Scientist: The target is a peptidoglycan DD-metalloendopeptidase family protein from Xanthomonadales.

Target sequence: CLISRFSSGSTERMPPPASGAAARPPSVPVPAPVSSGFPWRWPADGVVVSRFVGGEATKQGIDIGGSNGEAVRAAADGVVVYSGAGLVGYGELIIVKHNEQWLSAYGHNRKRLVNEGQNVKAGQQIAEMGHSGAARDMLHFEIRYNGKPVDPLLYLPPK

Starting binder: MIKAIADILISFLAKSGANSPLGKLLIKIMKEYGNMYKFMGIPDFDSQKELIRQIKELLKKYREEYGDKLDPEEKELLEELEKAVEAAQ

Structure prediction before any mutation:
């Protein structure tokens, strides 16, 4: 007769997730997330095909798969600080500075639609997706805090 | 090597801003790198080492020309950039 909480308590005896966390390697590069103080939006519609891996030079952001010409959009308000031919591994590249601490980068474009000095708003199309410097059509997307790449999935809204 | 330099340039552009003298230098370097790849393909190892050496010389000249005019934050940022470029070669 007692209370429904006894029934719930019986079914709630799952192994604690804390034991899994305690067994994780000490080199896990996930510091306490620093809030940016503003919302982020997905810069493209597709699925993530490559994820951030801290400490790996080739995995400093995410890759979002898509189609040639698909819209690439600014993930937050900011100013374009670079729009040019890509550096190694980036292809045709746009970089948007959001404030003193936060920047985002948008690589592999087929066409850039914005120039240095231009203000952009979150959701504004800034490029067309391509495969410049990549093996397939995709967007390479980075978020950087004080110049350091961070995992964009910690900041982008849930899908 | 050259991908590490790209990461360094992007990192310091984020810290400096596009309108500062250091930011303008970084953008110039990034466009020269980007144009090299776009029109000439992947440079060989010796060309990549020479480009890193040229970046070091540009930073040295920038420090000589502007060093006394930089505020403490800018000096510290330039020192960090110089160390990062040196470590990447």
């Amino acid at each position: 007769c007692l209370i429904s909480r006894f029934s719930s308590g019986s079914t709630e005896r799952m192994p604690p997730p804390a034991s899994g966390a305690a067994a994780r390697p000490p080199s896990v590069p996930v510091p306490a997330p620093v809030s940016s103080g503003f919302p982020w939006r997905w810069p493209a519609d597709g699925v993530v095909v490559s994820r951030f891996v801290g400490g790996e030079a080739t995995k400093q952001g995410i890759d979002i798969g898509g189609s040639n010409g698909e819209a690439v959009r600014a993930a937050a308000d900011g100013v374009v600080v670079y729009s040019g031919a890509g550096l190694v591994g980036y292809g045709e590249l746009i970089i948007v500075k959001h404030n003193e601490q936060w920047l985002s980068a948008y690589g592999h474009n087929r066409k850039r639609l914005v120039n240095e000095g231009q203000n952009v708003k979150a959701g504004q199309q800034i490029a067309e997706m391509g495969h410049s410097g990549a093996a397939r059509d995709m967007l390479h997307f980075e978020i950087r805090y004080n110049g350091k790449p961070v995992d964009p999935l910690l900041y982008l809204p849930p899908k | 090597m050259i991908k590490a330099i790209a990461d360094i340039l992007i990192s310091f552009l984020a810290k400096s801003g596009a309108n500062s003298p250091l930011g303008k230098l970084l953008i110039k370097i990034m466009k020269e790198y980007g144009n090299m790849y776009k029109f000439m393909g992947i440079p060989d190892f010796d060309s990549q080492k020479e480009l890193i050496r040229q970046i070091k010389e540009l930073l040295k000249k920038y420090r000589e020309e502007y060093g006394d005019k930089l505020d403490p934050e800018e000096k510290e940022l330039l020192e960090e950039l110089e160390k990062a470029v040196e470590a990447a070669q």

All structures and binding outcomes here are computed predictions, and none has been measured.

The binder's Lys31, in helix 2, packs on the target's Tyr82, hydrogen-bonds to the Ser83 backbone and forms a salt bridge with Glu116. Is K31M predicted to disrupt association?

Colleague: Yes, severely, so we keep the starting design. No reliable bound arrangement emerges. Methionine can make neither the salt bridge nor that hydrogen bond, which probably explains the loss.

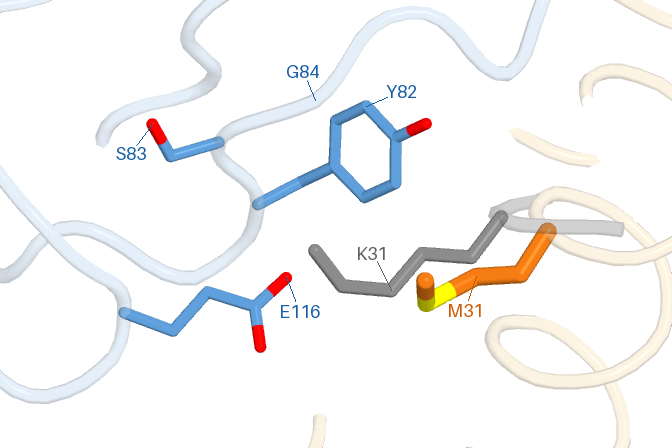
K31M beside target Tyr82, Ser83 and Glu116, with the old side chain gray, the new one orange and target residues blue. In every panel, a dashed line is a polar contact in that particular model; the discussion ignores those that don't recur across predictions.

Scientist: Ile10, in binder helix 1, rests against the target's Leu87, Tyr90, Ile95 and Arg144. Is I10L expected to increase affinity?

Colleague: No, a decrease is expected, so Ile10 stays. Leucine touches the same residues, leaving the drop unexplained by contacts. Isoleucine's branching may fit this largely hydrophobic patch better.

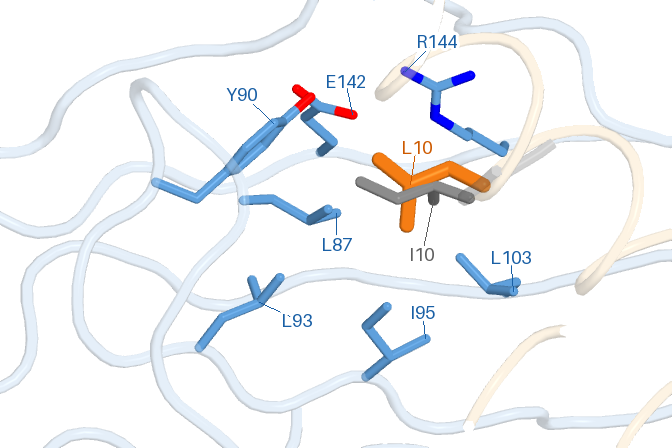
I10L with target Leu87, Tyr90, Ile95 and Arg144.

Scientist: The binder's Met30, in helix 2, packs on target Tyr82 and Leu87, and its backbone hydrogen-bonds to Tyr82. What's the verdict on M30Y?

Colleague: Very unfavorable: much weaker predicted binding, so it is dropped. The complex can't be modelled with confidence. A rigid ring may not fit where methionine can bend.

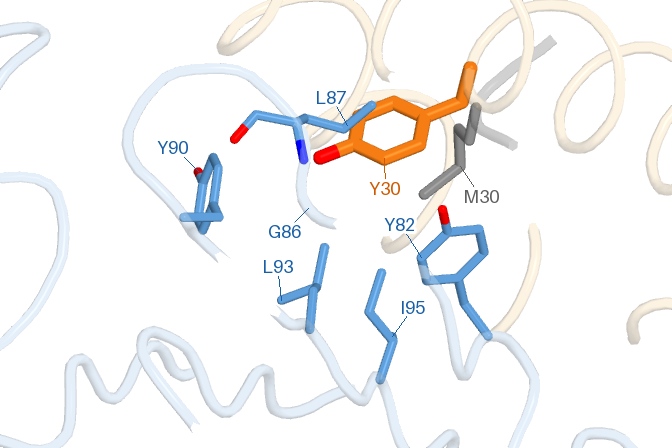
M30Y laid onto the earlier design's pose, near target Tyr82, Leu87 and Ile95.

Scientist: Leu13, in binder helix 1, only grazes the target's Val81, Tyr82 and Ile95. What happens to binding with L13N?

Colleague: It probably deteriorates sharply, and we keep leucine. There is no dependable pose to inspect. Asparagine is polar and a poorer helix former, so it may upset both the helix and this nonpolar contact.

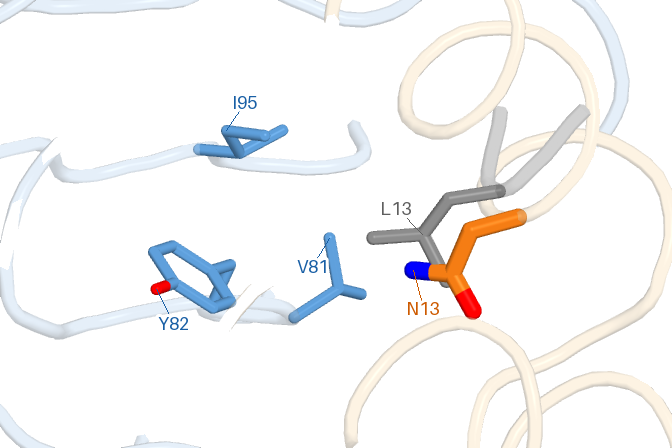
L13N superimposed on the earlier design's pose, with target Val81, Tyr82 and Ile95.

Scientist: Gly34, in binder helix 2, lightly brushes the target loop at Ala85, Gly86 and Leu87. Does G34Y disrupt association?

Colleague: Yes, the prediction is far worse, so it is set aside. No convincing complex forms in the model. The loop likely passes too close to accommodate tyrosine.

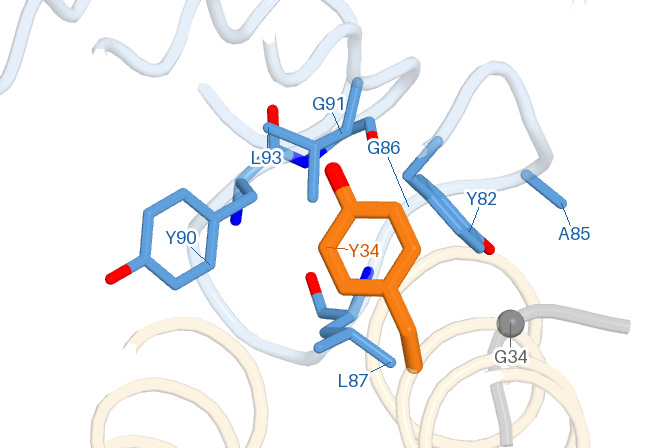
G34Y placed on the earlier design's pose, beside target Ala85, Gly86 and Leu87.

Scientist: Pro21, in binder helix 2, has no consistent target contact. Is P21L expected to increase affinity?

Colleague: Yes, an increase is expected, making this the best design so far. Leucine has no lasting contact either, and the binder's Ala18 loses its packing on target Val81. Contacts don't explain the gain; leucine may help the binder's own fold.

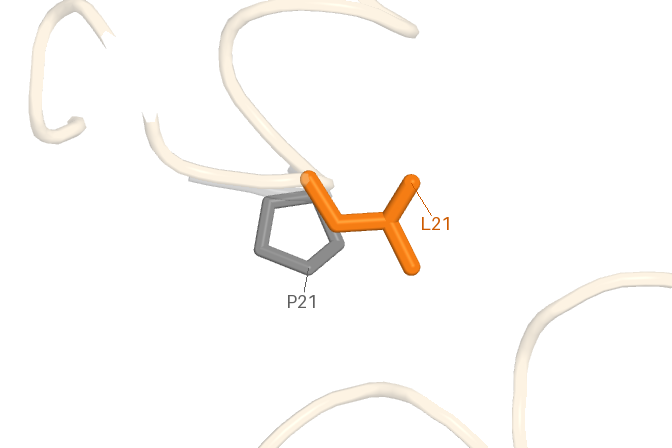
P21L, with no target residue close enough to draw.

Scientist: Glu73, in binder helix 4, also lacks a regular partner on the target. What's the verdict on E73R?

Colleague: Indifferent: no real change in predicted binding, so Glu73 remains. Arginine finds no partner either, and the charge reversal is presumably too remote to matter.

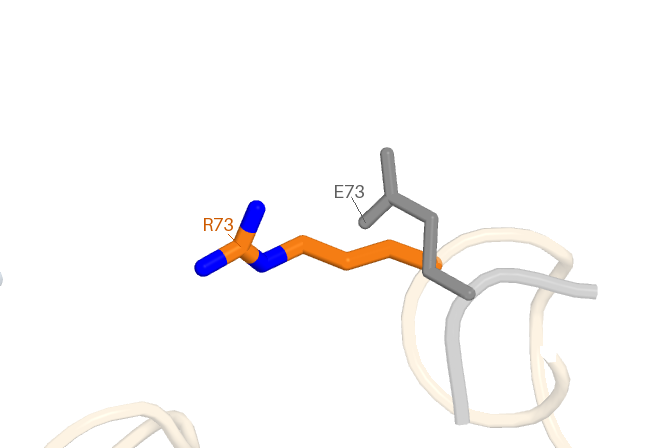
E73R, with no target residue near enough to show.

Scientist: Ile27, in binder helix 2, leans on the target's Glu116. What happens with I27V?

Colleague: Binding probably improves, and we carry it forward alongside P21L. Valine just skims target Val81, Tyr82 and Glu116. The binder's Tyr33 gains packing on target Gly86, while its Ser11 loses a hydrogen bond to target Arg144. A smaller side chain may let helix 2 settle more comfortably.

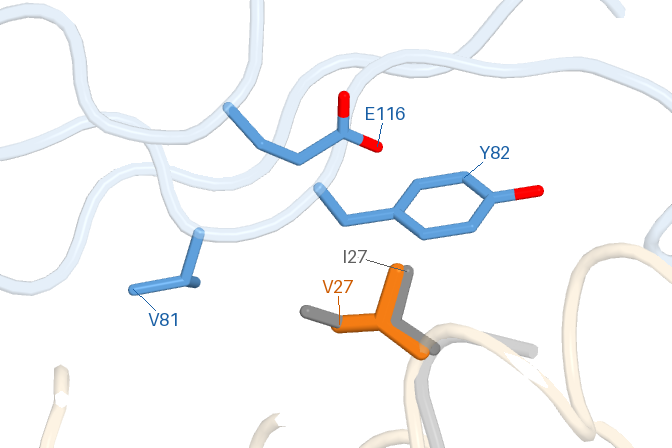
I27V with target Val81, Tyr82 and Glu116.

Scientist: The binder's Gly34 now makes only faint contact with target Ala85 and Gly86. Does G34A disrupt association?

Colleague: No, association is predicted to be promoted, and G34A joins the best design so far. Alanine packs on target Ala85. Its methyl group plausibly fills a gap too small for tyrosine, and alanine also favors helices more than glycine does.

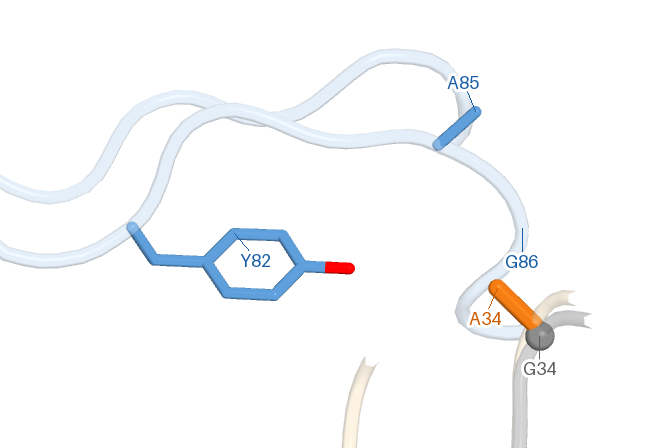
G34A next to target Tyr82, Ala85 and Gly86.

Scientist: In this design, the binder's Val27 sits against target Glu116. Is V27I expected to increase affinity?

Colleague: No, a decrease is expected, so valine stays. The restored isoleucine packs on target Val81 instead. Both comparisons favor valine, suggesting that the extra carbon is slightly too much bulk.

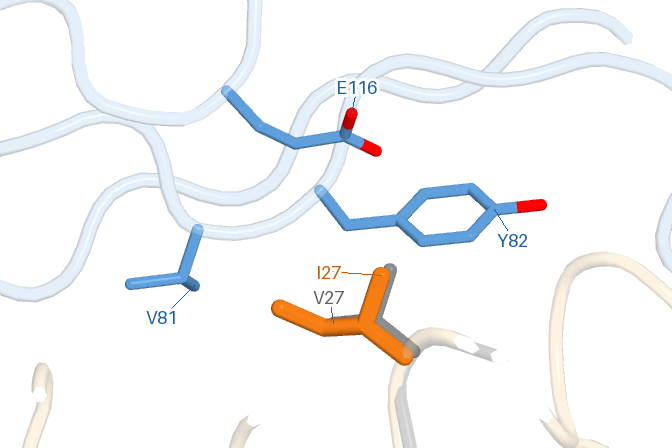
V27I alongside target Val81, Tyr82 and Glu116.

Scientist: Gly17, in the binder loop after helix 1, scarcely reaches the target's Lys97. What's the verdict on G17P?

Colleague: Favorable: stronger predicted binding, so G17P is added to the best design so far. Proline only brushes target Lys97 and Glu100. With so little contact, the benefit may come from stiffening the loop in a suitable shape.

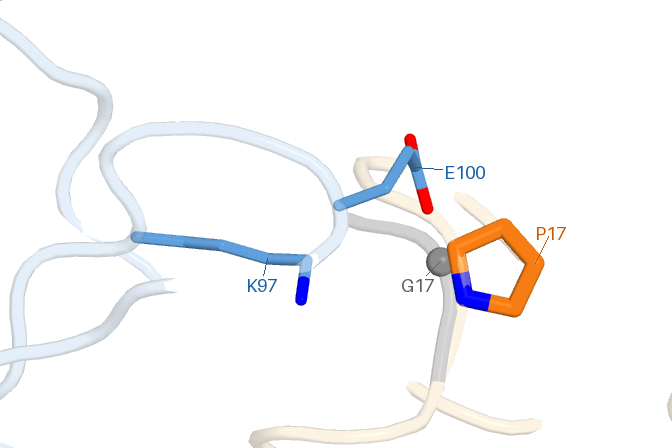
G17P near target Lys97 and Glu100.

Scientist: Lys24, in binder helix 2, makes no persistent contact with the target. What happens with K24R?

Colleague: Binding probably stays level, and we retain lysine. Arginine keeps the positive charge and doesn't engage the target either, so there is little reason for a difference.

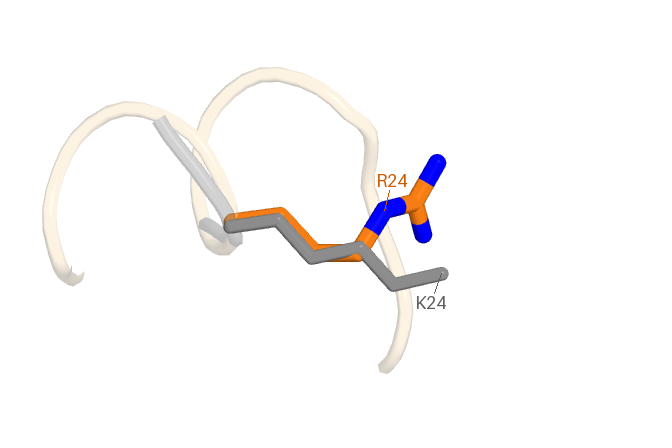
K24R, with no target residue within drawing range.

Scientist: The binder's Met30 still lies against target Tyr82 and Leu87. Does M30I disrupt association?

Colleague: Yes, predicted association is badly disrupted, so methionine stays. Isoleucine touches both residues too, so contacts alone don't account for it. Taken with tyrosine's result, this suggests the site needs a slender, flexible chain.

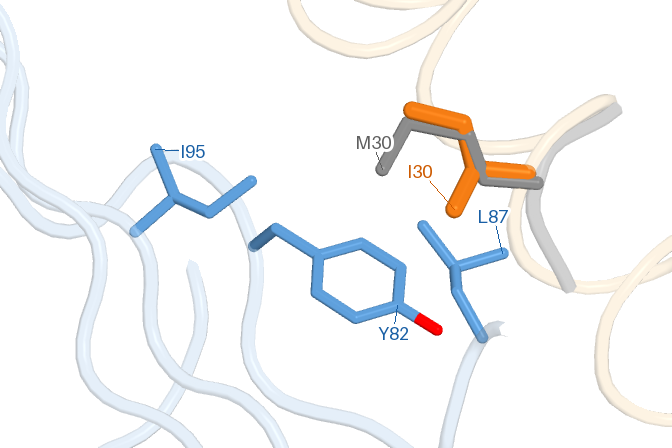
M30I with target Tyr82, Leu87 and Ile95.

Scientist: Ala6, in binder helix 1, packs on the target's Leu87. Is A6H expected to increase affinity?

Colleague: No, a large decrease is expected, and Ala6 is kept. Histidine packs on target Leu87 and Val88 and hydrogen-bonds to the Val88 backbone. The binder's Lys3 moves from target Val88 to Thr58, while binder Asp7 and Pro43 gain packing on target Gln60 and Val88, respectively. Despite the added contacts, the ring may wedge helix 1 out of its preferred position.

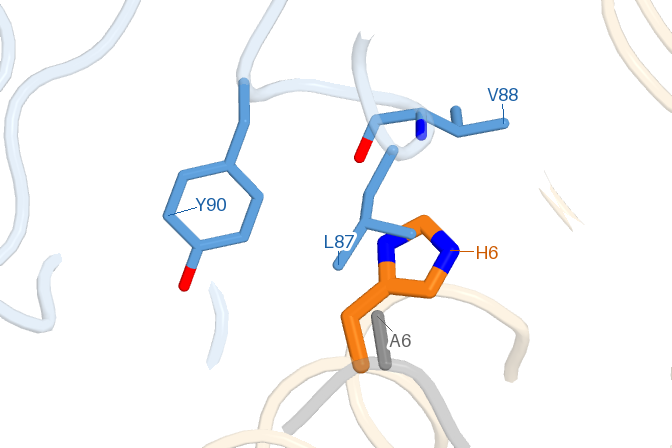
A6H beside target Leu87, Val88 and Tyr90.

Scientist: Ala34, in binder helix 2, rests on the target's Ala85. What's the verdict on A34K?

Colleague: Unfavorable: weaker predicted binding, so alanine remains. Lysine packs on target Gly86 and Val88, with a backbone-to-backbone hydrogen bond to Gly86, and binder Tyr33 gains contact with Val88. However, binder Lys3 leaves Val88, and binder Ser11 loses its hydrogen bond to target Arg144, present again in the best design so far. Like tyrosine, lysine seems too large here.

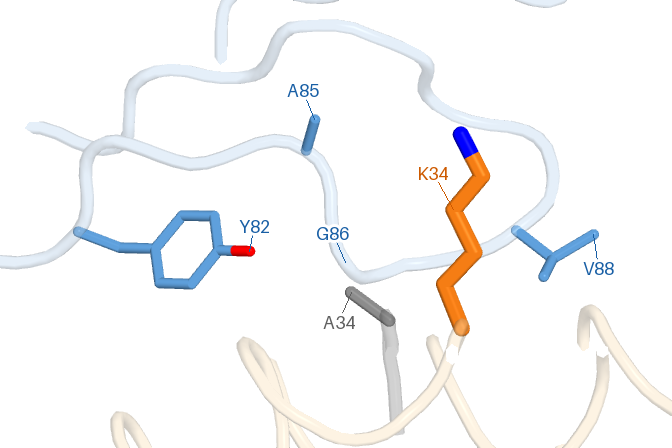
A34K with target Ala85, Gly86 and Val88.

Scientist: Which design is best overall?

Colleague: The one carrying G17P/P21L/I27V/G34A. It is predicted to bind far better than the starting design, with a confidently modelled interface.

Final binder: MIKAIADILISFLAKSPANSLLGKLLVKIMKEYANMYKFMGIPDFDSQKELIRQIKELLKKYREEYGDKLDPEEKELLEELEKAVEAAQ

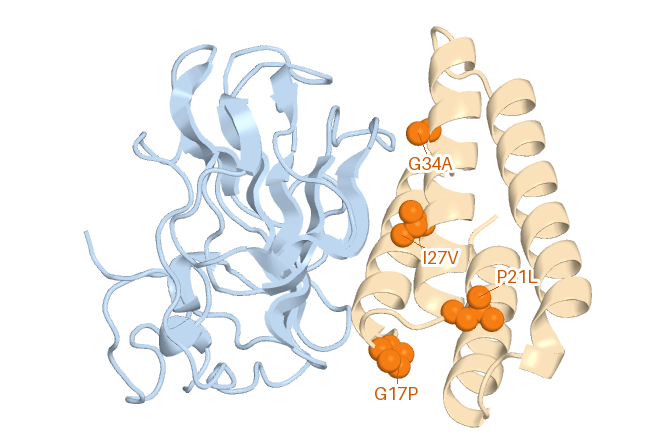
The whole final complex, with the target pale blue, the binder pale orange and side chains that differ from the start as orange spheres.

Scientist: What does this target want from a binder?

Colleague: The predictions favor two helices fitted closely against the target's Val81, Tyr82, Leu87, Val88, Tyr90 and Ile95. On the binder, that means branched hydrophobic Ile10, nonpolar Leu13, flexible Met30, compact Val27 and small alanines at 6 and 34. Binder Ile2, Lys3, Tyr33 and Tyr37 also cover the target's Leu87–Val88 loop, though none was varied.

Charge appears important at binder Lys31, which pairs with target Glu116. Also untested, binder Asp7 bonds with target Gln60 and Arg144, binder Ser11 with target Arg144 and Gly147, and the backbone of binder Ala14 and Ser16 with target Lys97. Proline at binder position 17 and leucine at 21 are favored, probably for indirect reasons.

The predictions argue against bulk at binder positions 6 and 34, a ring or early branch at 30, polar asparagine at 13 and removing the charge at 31. Even swapping isoleucine for leucine at 10 is disfavored, so shape seems to matter as much as hydrophobicity.